# Fitting a minibinder to a cupin surface

A partly charged protein surface poses two chemical problems at once. A binder has to cover its nonpolar groups, and it has to supply partners for the polar and charged groups that lose their water along the way. The site here, made of strands and loops with just this mixed character, belongs to an (S)-ureidoglycine aminohydrolase cupin domain-containing protein from Betaproteobacteria.

Target sequence: MGIRIIKQSEDLQGLEAQGPVGRPLGEPVAQMCGVDVALAGAGSNDCGIWECTPGRFRRQIDNAEVMHILSGACTFTPEGGEPLQIAAGDTLFFPSHTVGVWEISETLRKVYVVFALR

Starting minibinder, 65 residues: VNFALTPEKVEGLIRRAREVLAEAKGPIVRAKLEEALRLLDEFARRPSIETERKINRVLRRIDGG

Co-folded model of the target and the binder:
Amino acid sequence: MGIRIIKQSEDLQGLEAQGPVGRPLGEPVAQMCGVDVALAGAGSNDCGIWECTPGRFRRQIDNAEVMHILSGACTFTPEGGEPLQIAAGDTLFFPSHTVGVWEISETLRKVYVVFALR
Amino acid sequence: VNFALTPEKVEGLIRRAREVLAEAKGPIVRAKLEEALRLLDEFARRPSIETERKINRVLRRIDGG
Repeated sequence: MGIRIIKQSEDLQGLEAQGPVGRPLGEPVAQMCGVDVALAGAGSNDCGIWECTPGRFRRQIDNAEVMHILSGACTFTPEGGEPLQIAAGDTLFFPSHTVGVWEISETLRKVYVVFALR
Repeated sequence: VNFALTPEKVEGLIRRAREVLAEAKGPIVRAKLEEALRLLDEFARRPSIETERKINRVLRRIDGG
């Protein structure tokens, strides 16, 4: 596979629907869409674009993750911690085993890299 | 080749996915869990980096975030 370019990632249309979040907390139930990008030589690491509509839901992803927020607004409240305010332009560095609650207030789109657990 | 998914982790994920599938309410979530189980079974029989990547991807699409 060669170089993949996703032009104007914030404006990209036609993302594949991925259904409702797995652990919603009330209504509305956030809906996901996105595209995953396979990179030769990246092993089991993964990357792509993810978009999520407003709603509260629990995050239980064990992998470390880097996220750059292209658009939207949310808070993330780590378990046992204070709410973190997040908006377009922010870059998030989540270590492995980051558990908490997403509260998406404005449809959020991100570029992400998820690292395989070691 | 060094895999992050050990046999113990694979068995644990299969067990967990089966538990969640038994209680799943919607067709999209059920389809994702069934795909996860298929990929986990394939990985247990014939490990590969591509299958491991697909497993990680589908698991993220189940939970989100």

All structures and outcomes below came from a structural model, so they are plausible predictions that no experiment has checked.

At the start, the binder's third helix lay against target residues including D36, S44 and D46. Its second helix met the target's Q18 and G19, and its tail reached the target's R23, R59 and W102. Each trial changed the best design so far, called the template, and was compared with it.

## 1. Positions 26 and 56

Changing G to N at position 26 and N to F at position 56 was predicted to boost binding greatly. On the third helix, N56 had only grazed the target's S44 and A116, whereas the phenyl ring settled against both and against N63. The loop residue N26 merely brushed the target's P20. Better surface coverage by the ring seemed the likelier cause, although the changes were not tested separately. Both entered the template.

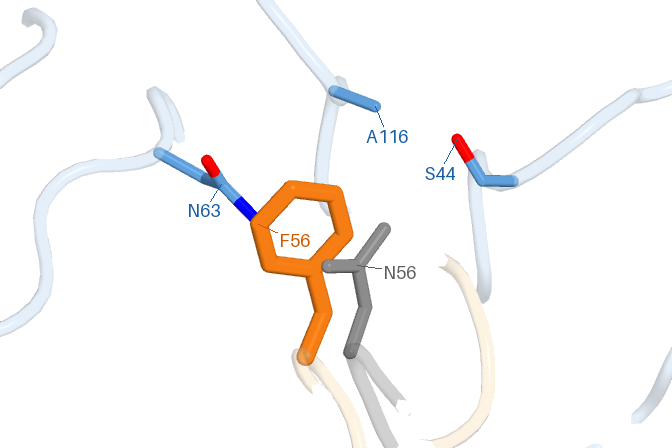
N to F at position 56, with the old side chain in gray, the new one in orange, and target S44, N63 and A116 in blue. Dashes in these pictures mark polar contacts in a single prediction; the discussion ignores those that don't recur across predictions.

## 2. Position 60

With R to H at position 60, the modelled interaction got stronger. This third-helix arginine had formed salt bridges with the target's D36 and D46. Histidine instead nestled against the target's W50, Y112 and V114 and hydrogen-bonded to E65. A compact ring with polar nitrogens probably suited these aromatic and acidic neighbours well enough to outweigh the lost ion pairs. H60 was carried forward.

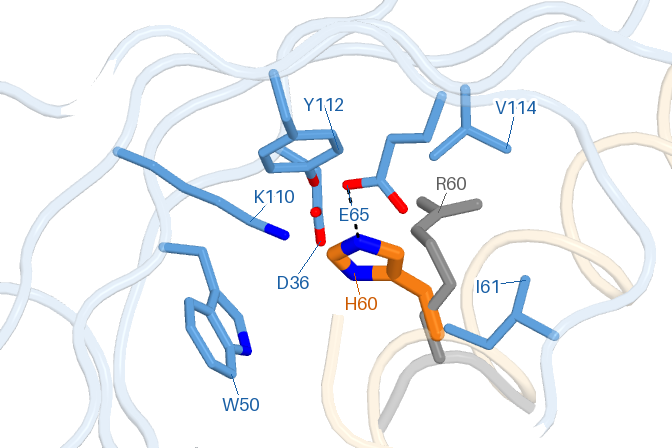
R to H at position 60, among target residues including D36, W50, E65, Y112 and V114.

## 3. Positions 16 and 20

R to D at position 16, together with V to E at position 20, was expected to reduce affinity. On the first helix, E20 gained a salt bridge with the target's R23, which valine had hardly reached. However, D16 made no lasting contact, where arginine had leaned on the target's Q60 and paired with D62. Reversing the charge near D62 may have cost more than the new pair returned. Neither change was kept.

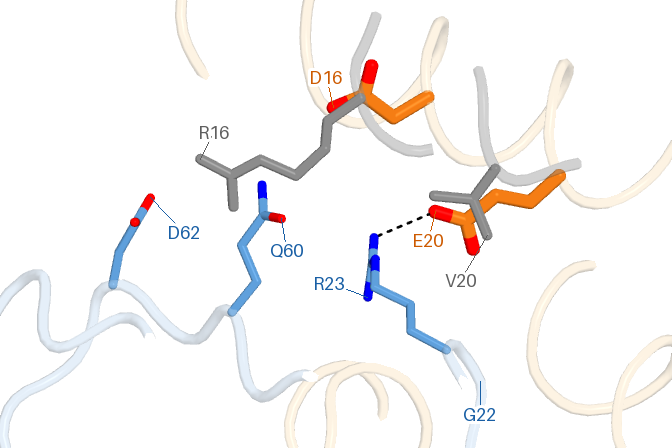
R to D at position 16 and V to E at position 20, with target G22, R23, Q60 and D62.

## 4. Positions 26 and 62

The variant with N to W at position 26 and I to Y at position 62 was far less likely to bind, by the model. N26 had rested on the target's P20 in the template, but tryptophan only skimmed G22 and P24. At the end of the third helix, Y62 lost isoleucine's backbone hydrogen bond to the target's G22. Either bulky ring could have spoiled the fit along this loop, and both were dropped.

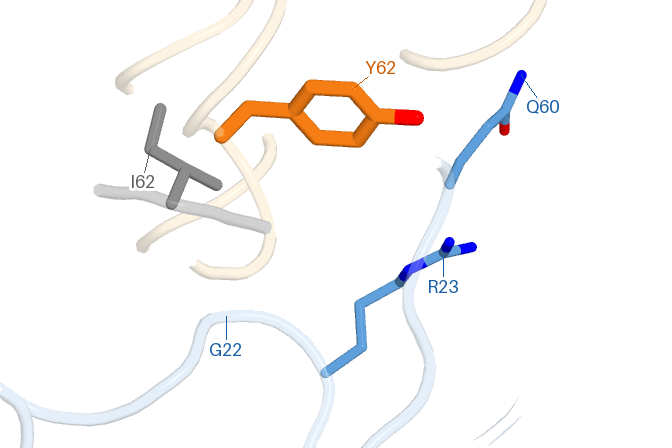
I to Y at position 62, beside target G22, R23 and Q60.

## 5. Position 56

F to T at position 56 was predicted to diminish binding sharply. Threonine hydrogen-bonded to the backbone of the target's S44 and touched V114, but gave up the ring's packing across S44, N63 and A116. The binder's H60 also lost contact with the target's W50. This single change supported the idea that broad coverage mattered more here than a hydrogen bond. F56 stayed.

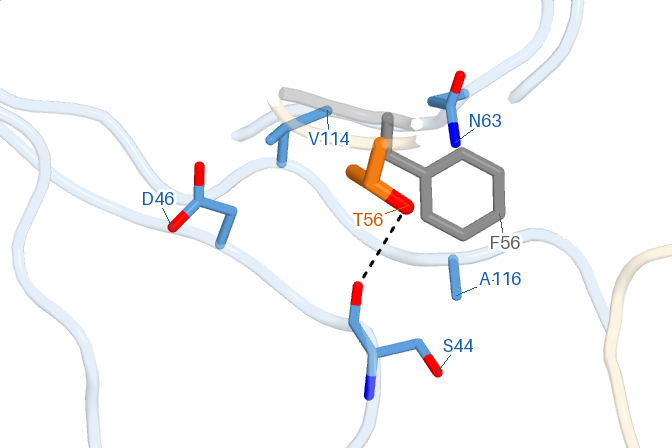
F to T at position 56, with target S44, D46, N63, V114 and A116.

## 6. Position 63

The modelled interaction got much weaker with D to E at position 63. In the tail, glutamate preserved aspartate's salt bridge to the target's R23 and its contact with I61, even adding a backbone hydrogen bond to G22. Elsewhere, the binder's R57 lost its salt bridge to the target's D46, and the bond to the target's W102 passed from binder G64 to G65. These shifts did not clearly explain so large a penalty. The template kept aspartate.

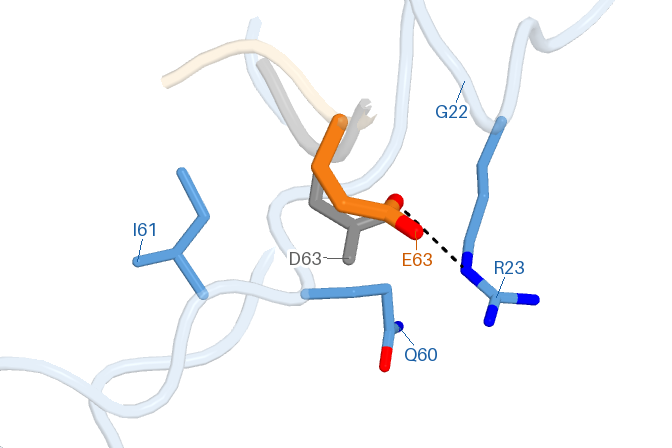
D to E at position 63, with target G22, R23, Q60 and I61.

## 7. Position 63

D to F at position 63 left predicted binding about the same. The salt bridge disappeared, but the ring lay against the target's R23 and I61, and its backbone bonded to that of Q60. These contacts may have compensated, so a negative charge did not appear essential. The bond to the target's W102 again moved to binder G65, making that shift alone an unlikely explanation for trial 6. The change was not adopted.

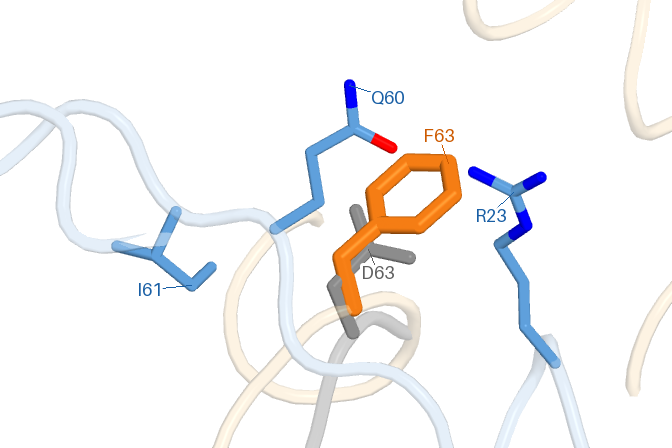
D to F at position 63, with target R23, Q60 and I61.

## 8. Position 64

G to E at position 64 made the design far less likely to bind, by the model. This tail glycine had hydrogen-bonded through its backbone to the target's W102. The variant could not be placed reliably, so there were no new contacts to interpret. Glycine's small size or backbone freedom may have been needed, and it was retained.

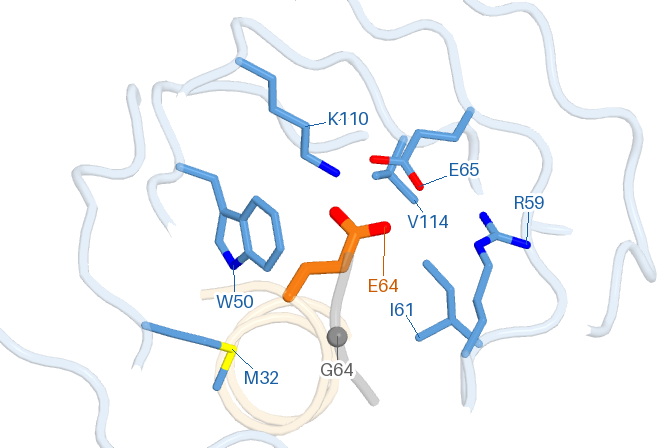
G to E at position 64, with target residues including W50, R59, E65 and K110.

## 9. Position 26

Changing N to F at position 26 was expected to reduce affinity. The ring maintained this loop's contact with the target's P20 and also reached the target's V29. Meanwhile, the binder's K32 lost its hydrogen bond to P20, and its I49 and R53 lost packing against the target's S44 and D46, respectively. The local gain may have come at the expense of how the helices sat. N26 remained.

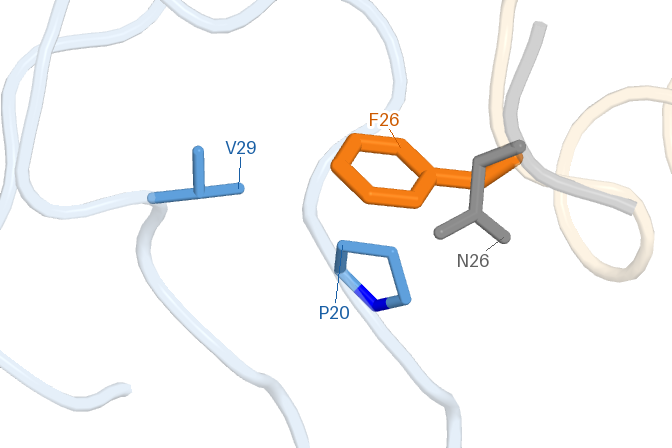
N to F at position 26, beside target P20 and V29.

## 10. Positions 32 and 62

Pairing K to N at position 32 with I to V at position 62 weakened the modelled interaction. From the second helix, lysine had hydrogen-bonded to the target backbone at Q18 and P20; asparagine, probably too short, scarcely reached Q18. V62 also lost the backbone bond to the target's G22. Either loss could have contributed, and the template was unchanged.

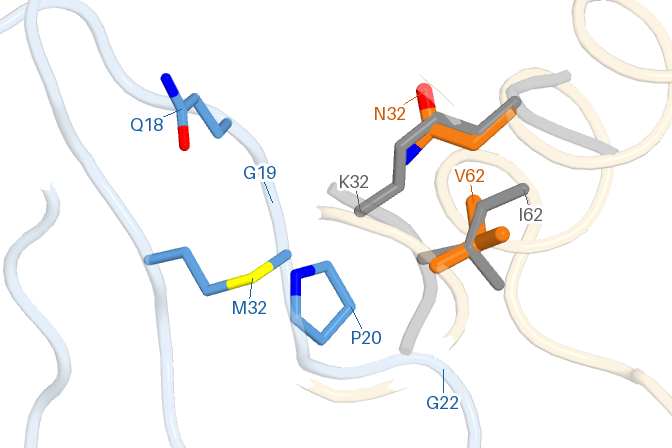
K to N at position 32 and I to V at position 62, with target Q18, G19, P20, G22 and M32.

## 11. Position 52

E to I at position 52 was predicted to diminish binding severely. The third-helix glutamate had lain against the target's S44 and hydrogen-bonded to it, a bond that isoleucine's side chain cannot make. That loss was only a possible cause, since the model found no dependable arrangement for the variant complex. E52 was kept.

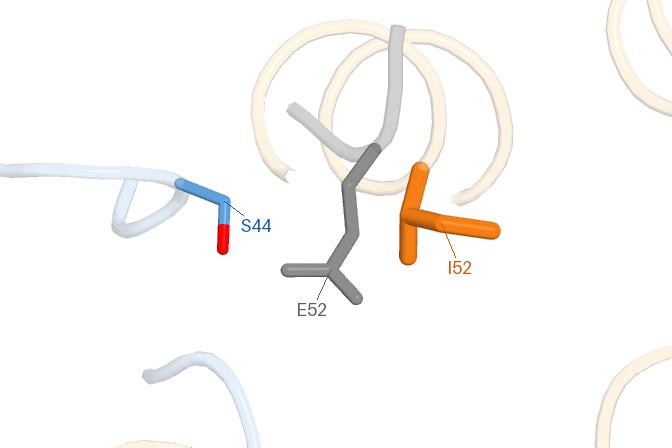
E to I at position 52 near target S44, with the variant laid onto the earlier design's pose.

## 12. Positions 61 and 62

Expected affinity was essentially unchanged by R to H at position 61 with I to V at position 62. Near the end of the third helix, histidine still rested on the target's Q18 and replaced the salt bridge to D36 with a hydrogen bond. This time V62 preserved the backbone bond to the target's G22. That cast suspicion on the change at position 32 in trial 10, without isolating it. The template stood.

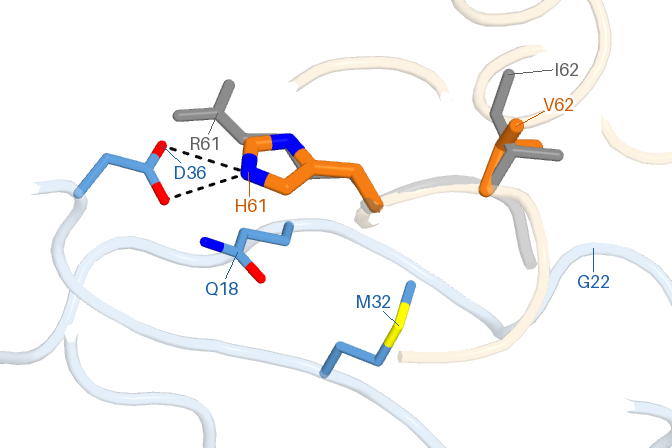
R to H at position 61 and I to V at position 62, with target Q18, G22, M32 and D36.

## 13. Position 57

R to A at position 57 was expected to reduce affinity substantially. From the third helix, arginine had formed salt bridges with the target's D36 and D46, which alanine hardly touched. The binder's A4 and R16 lost contacts too, suggesting that this charge pairing helped seat the whole binder. The change was discarded.

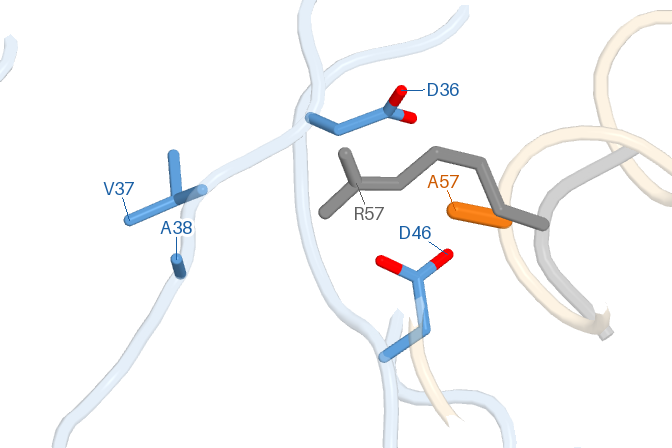
R to A at position 57, with target D36, V37, A38 and D46.

## 14. Position 57

With R to N at position 57, the modelled interaction became far weaker. Asparagine hydrogen-bonded to the target's D36 and D46, yet the same contacts from the binder's A4 and R16 disappeared. Read alongside alanine, this implied that the acidic patch called for positive charge, long reach or both. R57 stayed in the template.

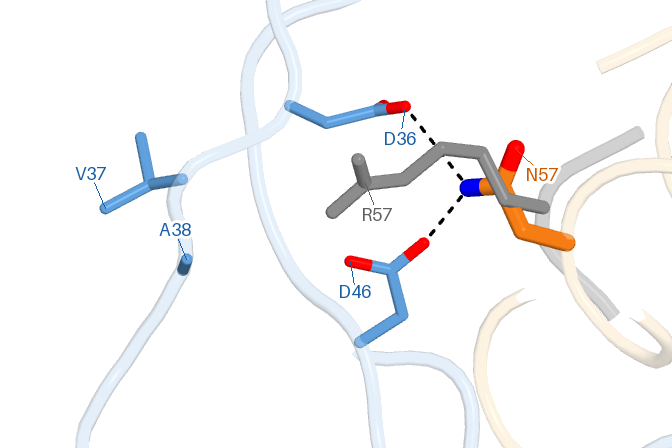
R to N at position 57, with target D36, V37, A38 and D46.

## 15. Positions 49 and 65

Combining I to L at position 49 with G to I at position 65 made binding much less likely, by the model. Leucine loosened the third helix's contact with the target's G43 and S44. The terminal isoleucine lost glycine's backbone bonds to the target's R59 and K110, while binder G64 let go of the target's W102. A branched side chain may have dislodged the tail, though the effects could not be separated. Neither change went forward.

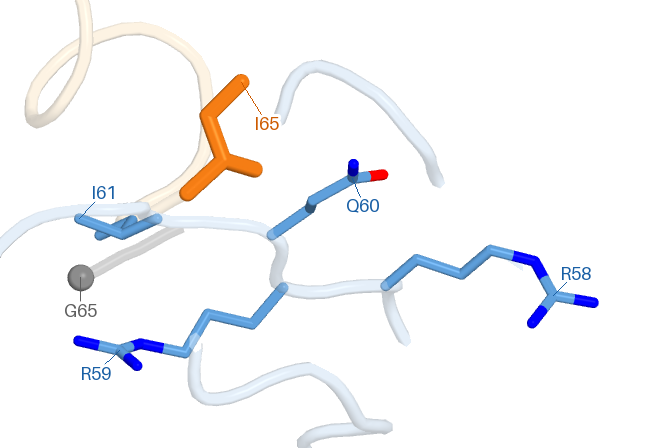
G to I at position 65 near target R58, R59, Q60 and I61, with the old binder laid onto the new pose.

## 16. Position 20

V to H at position 20 was expected to enhance affinity. Valine had sat at the edge of contact with the target's G22 and R23. Histidine lay against both, hydrogen-bonding to the G22 backbone and to R23. Its reach and polar ring apparently tied the first helix to this loop, although the binder's V29 lost contact with the target's P20. H20 joined the template.

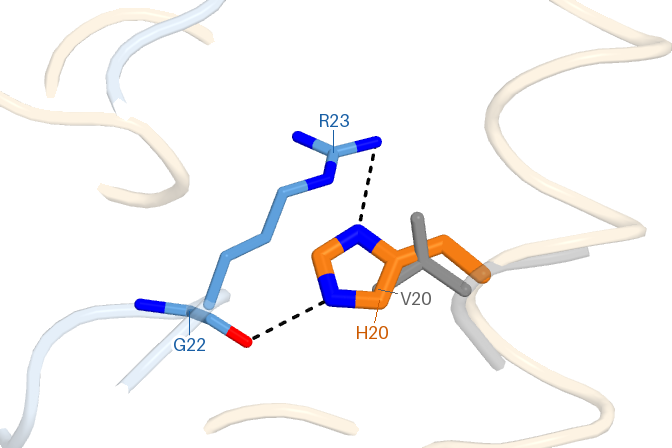
V to H at position 20, beside target G22 and R23.

## 17. Position 49

I to E at position 49 made little difference to predicted binding. Isoleucine had fitted against the target's G43 and S44, while glutamate only brushed them, so this packing seemed dispensable. That pointed toward position 65 as the trouble in trial 15, albeit with a different substitution and template. I49 was left in place.

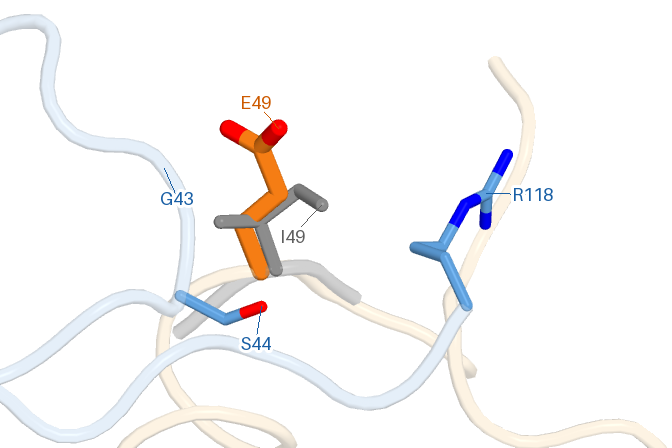
I to E at position 49, with target G43, S44 and R118.

## 18. Position 65

G to N at position 65 was predicted to diminish binding. The terminal glycine's backbone had hydrogen-bonded to the target's R59, W102 and K110. Asparagine made only glancing contacts there, and the binder's H60 lost its packing against the target's W50. As with isoleucine, a side chain probably kept the chain end from settling in. G65 was retained.

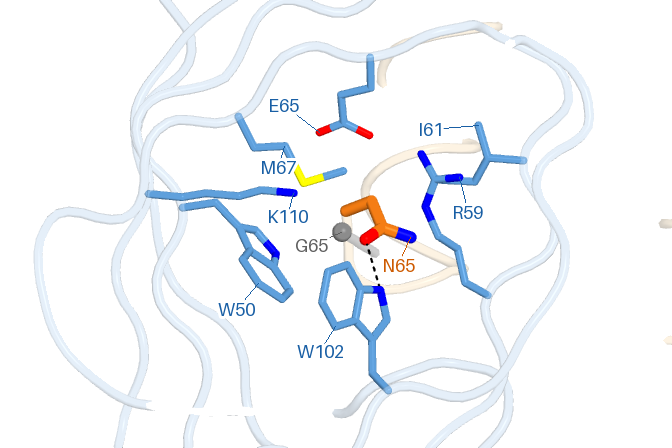
G to N at position 65, among target residues including W50, R59, W102 and K110.

## What this target wants from a binder

The best design overall carried H20, N26, F56 and H60, and was predicted to bind far better than the start.

Final sequence: VNFALTPEKVEGLIRRAREHLAEAKNPIVRAKLEEALRLLDEFARRPSIETERKIFRVLHRIDGG

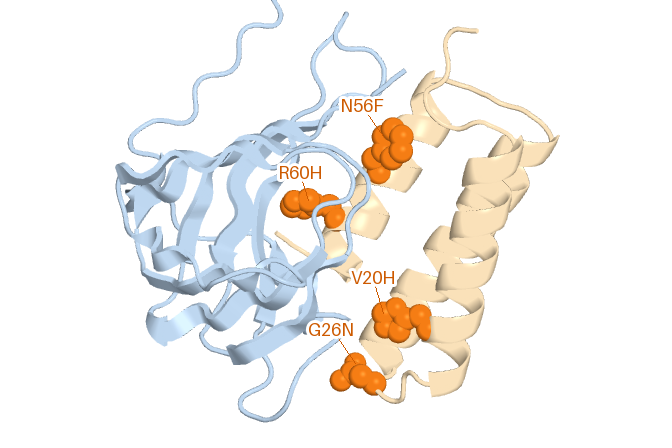
The whole final complex, with the target in pale blue, the binder in pale orange, and side chains that differ from the start as orange spheres.

The predictions favored an interface built around the binder's third helix. They called for a broad aromatic face at position 56 over the target's S44, N63 and A116, and histidine at position 60 beside the target's W50, Y112 and E65. Arginine at position 57 suited the target's D36 and D46, and glutamate at position 52 offered a hydrogen-bond partner to the target's S44.

Around that core, the model favored histidine at position 20 against the target's G22 and R23, and glycines at positions 64 and 65, whose backbones made the contacts. Paired changes gave more tentative support to long, basic side chains at positions 16 and 32. Glutamate at 49, phenylalanine at 63, and histidine at 61 with valine at 62 were tolerated without predicted gain.

The predictions argued against adding side chains to the terminal glycines, placing large aromatics at 26, shrinking 56, putting short neutral residues at 57 or making 52 nonpolar. They also disfavored glutamate at 63, conservative as that change looked.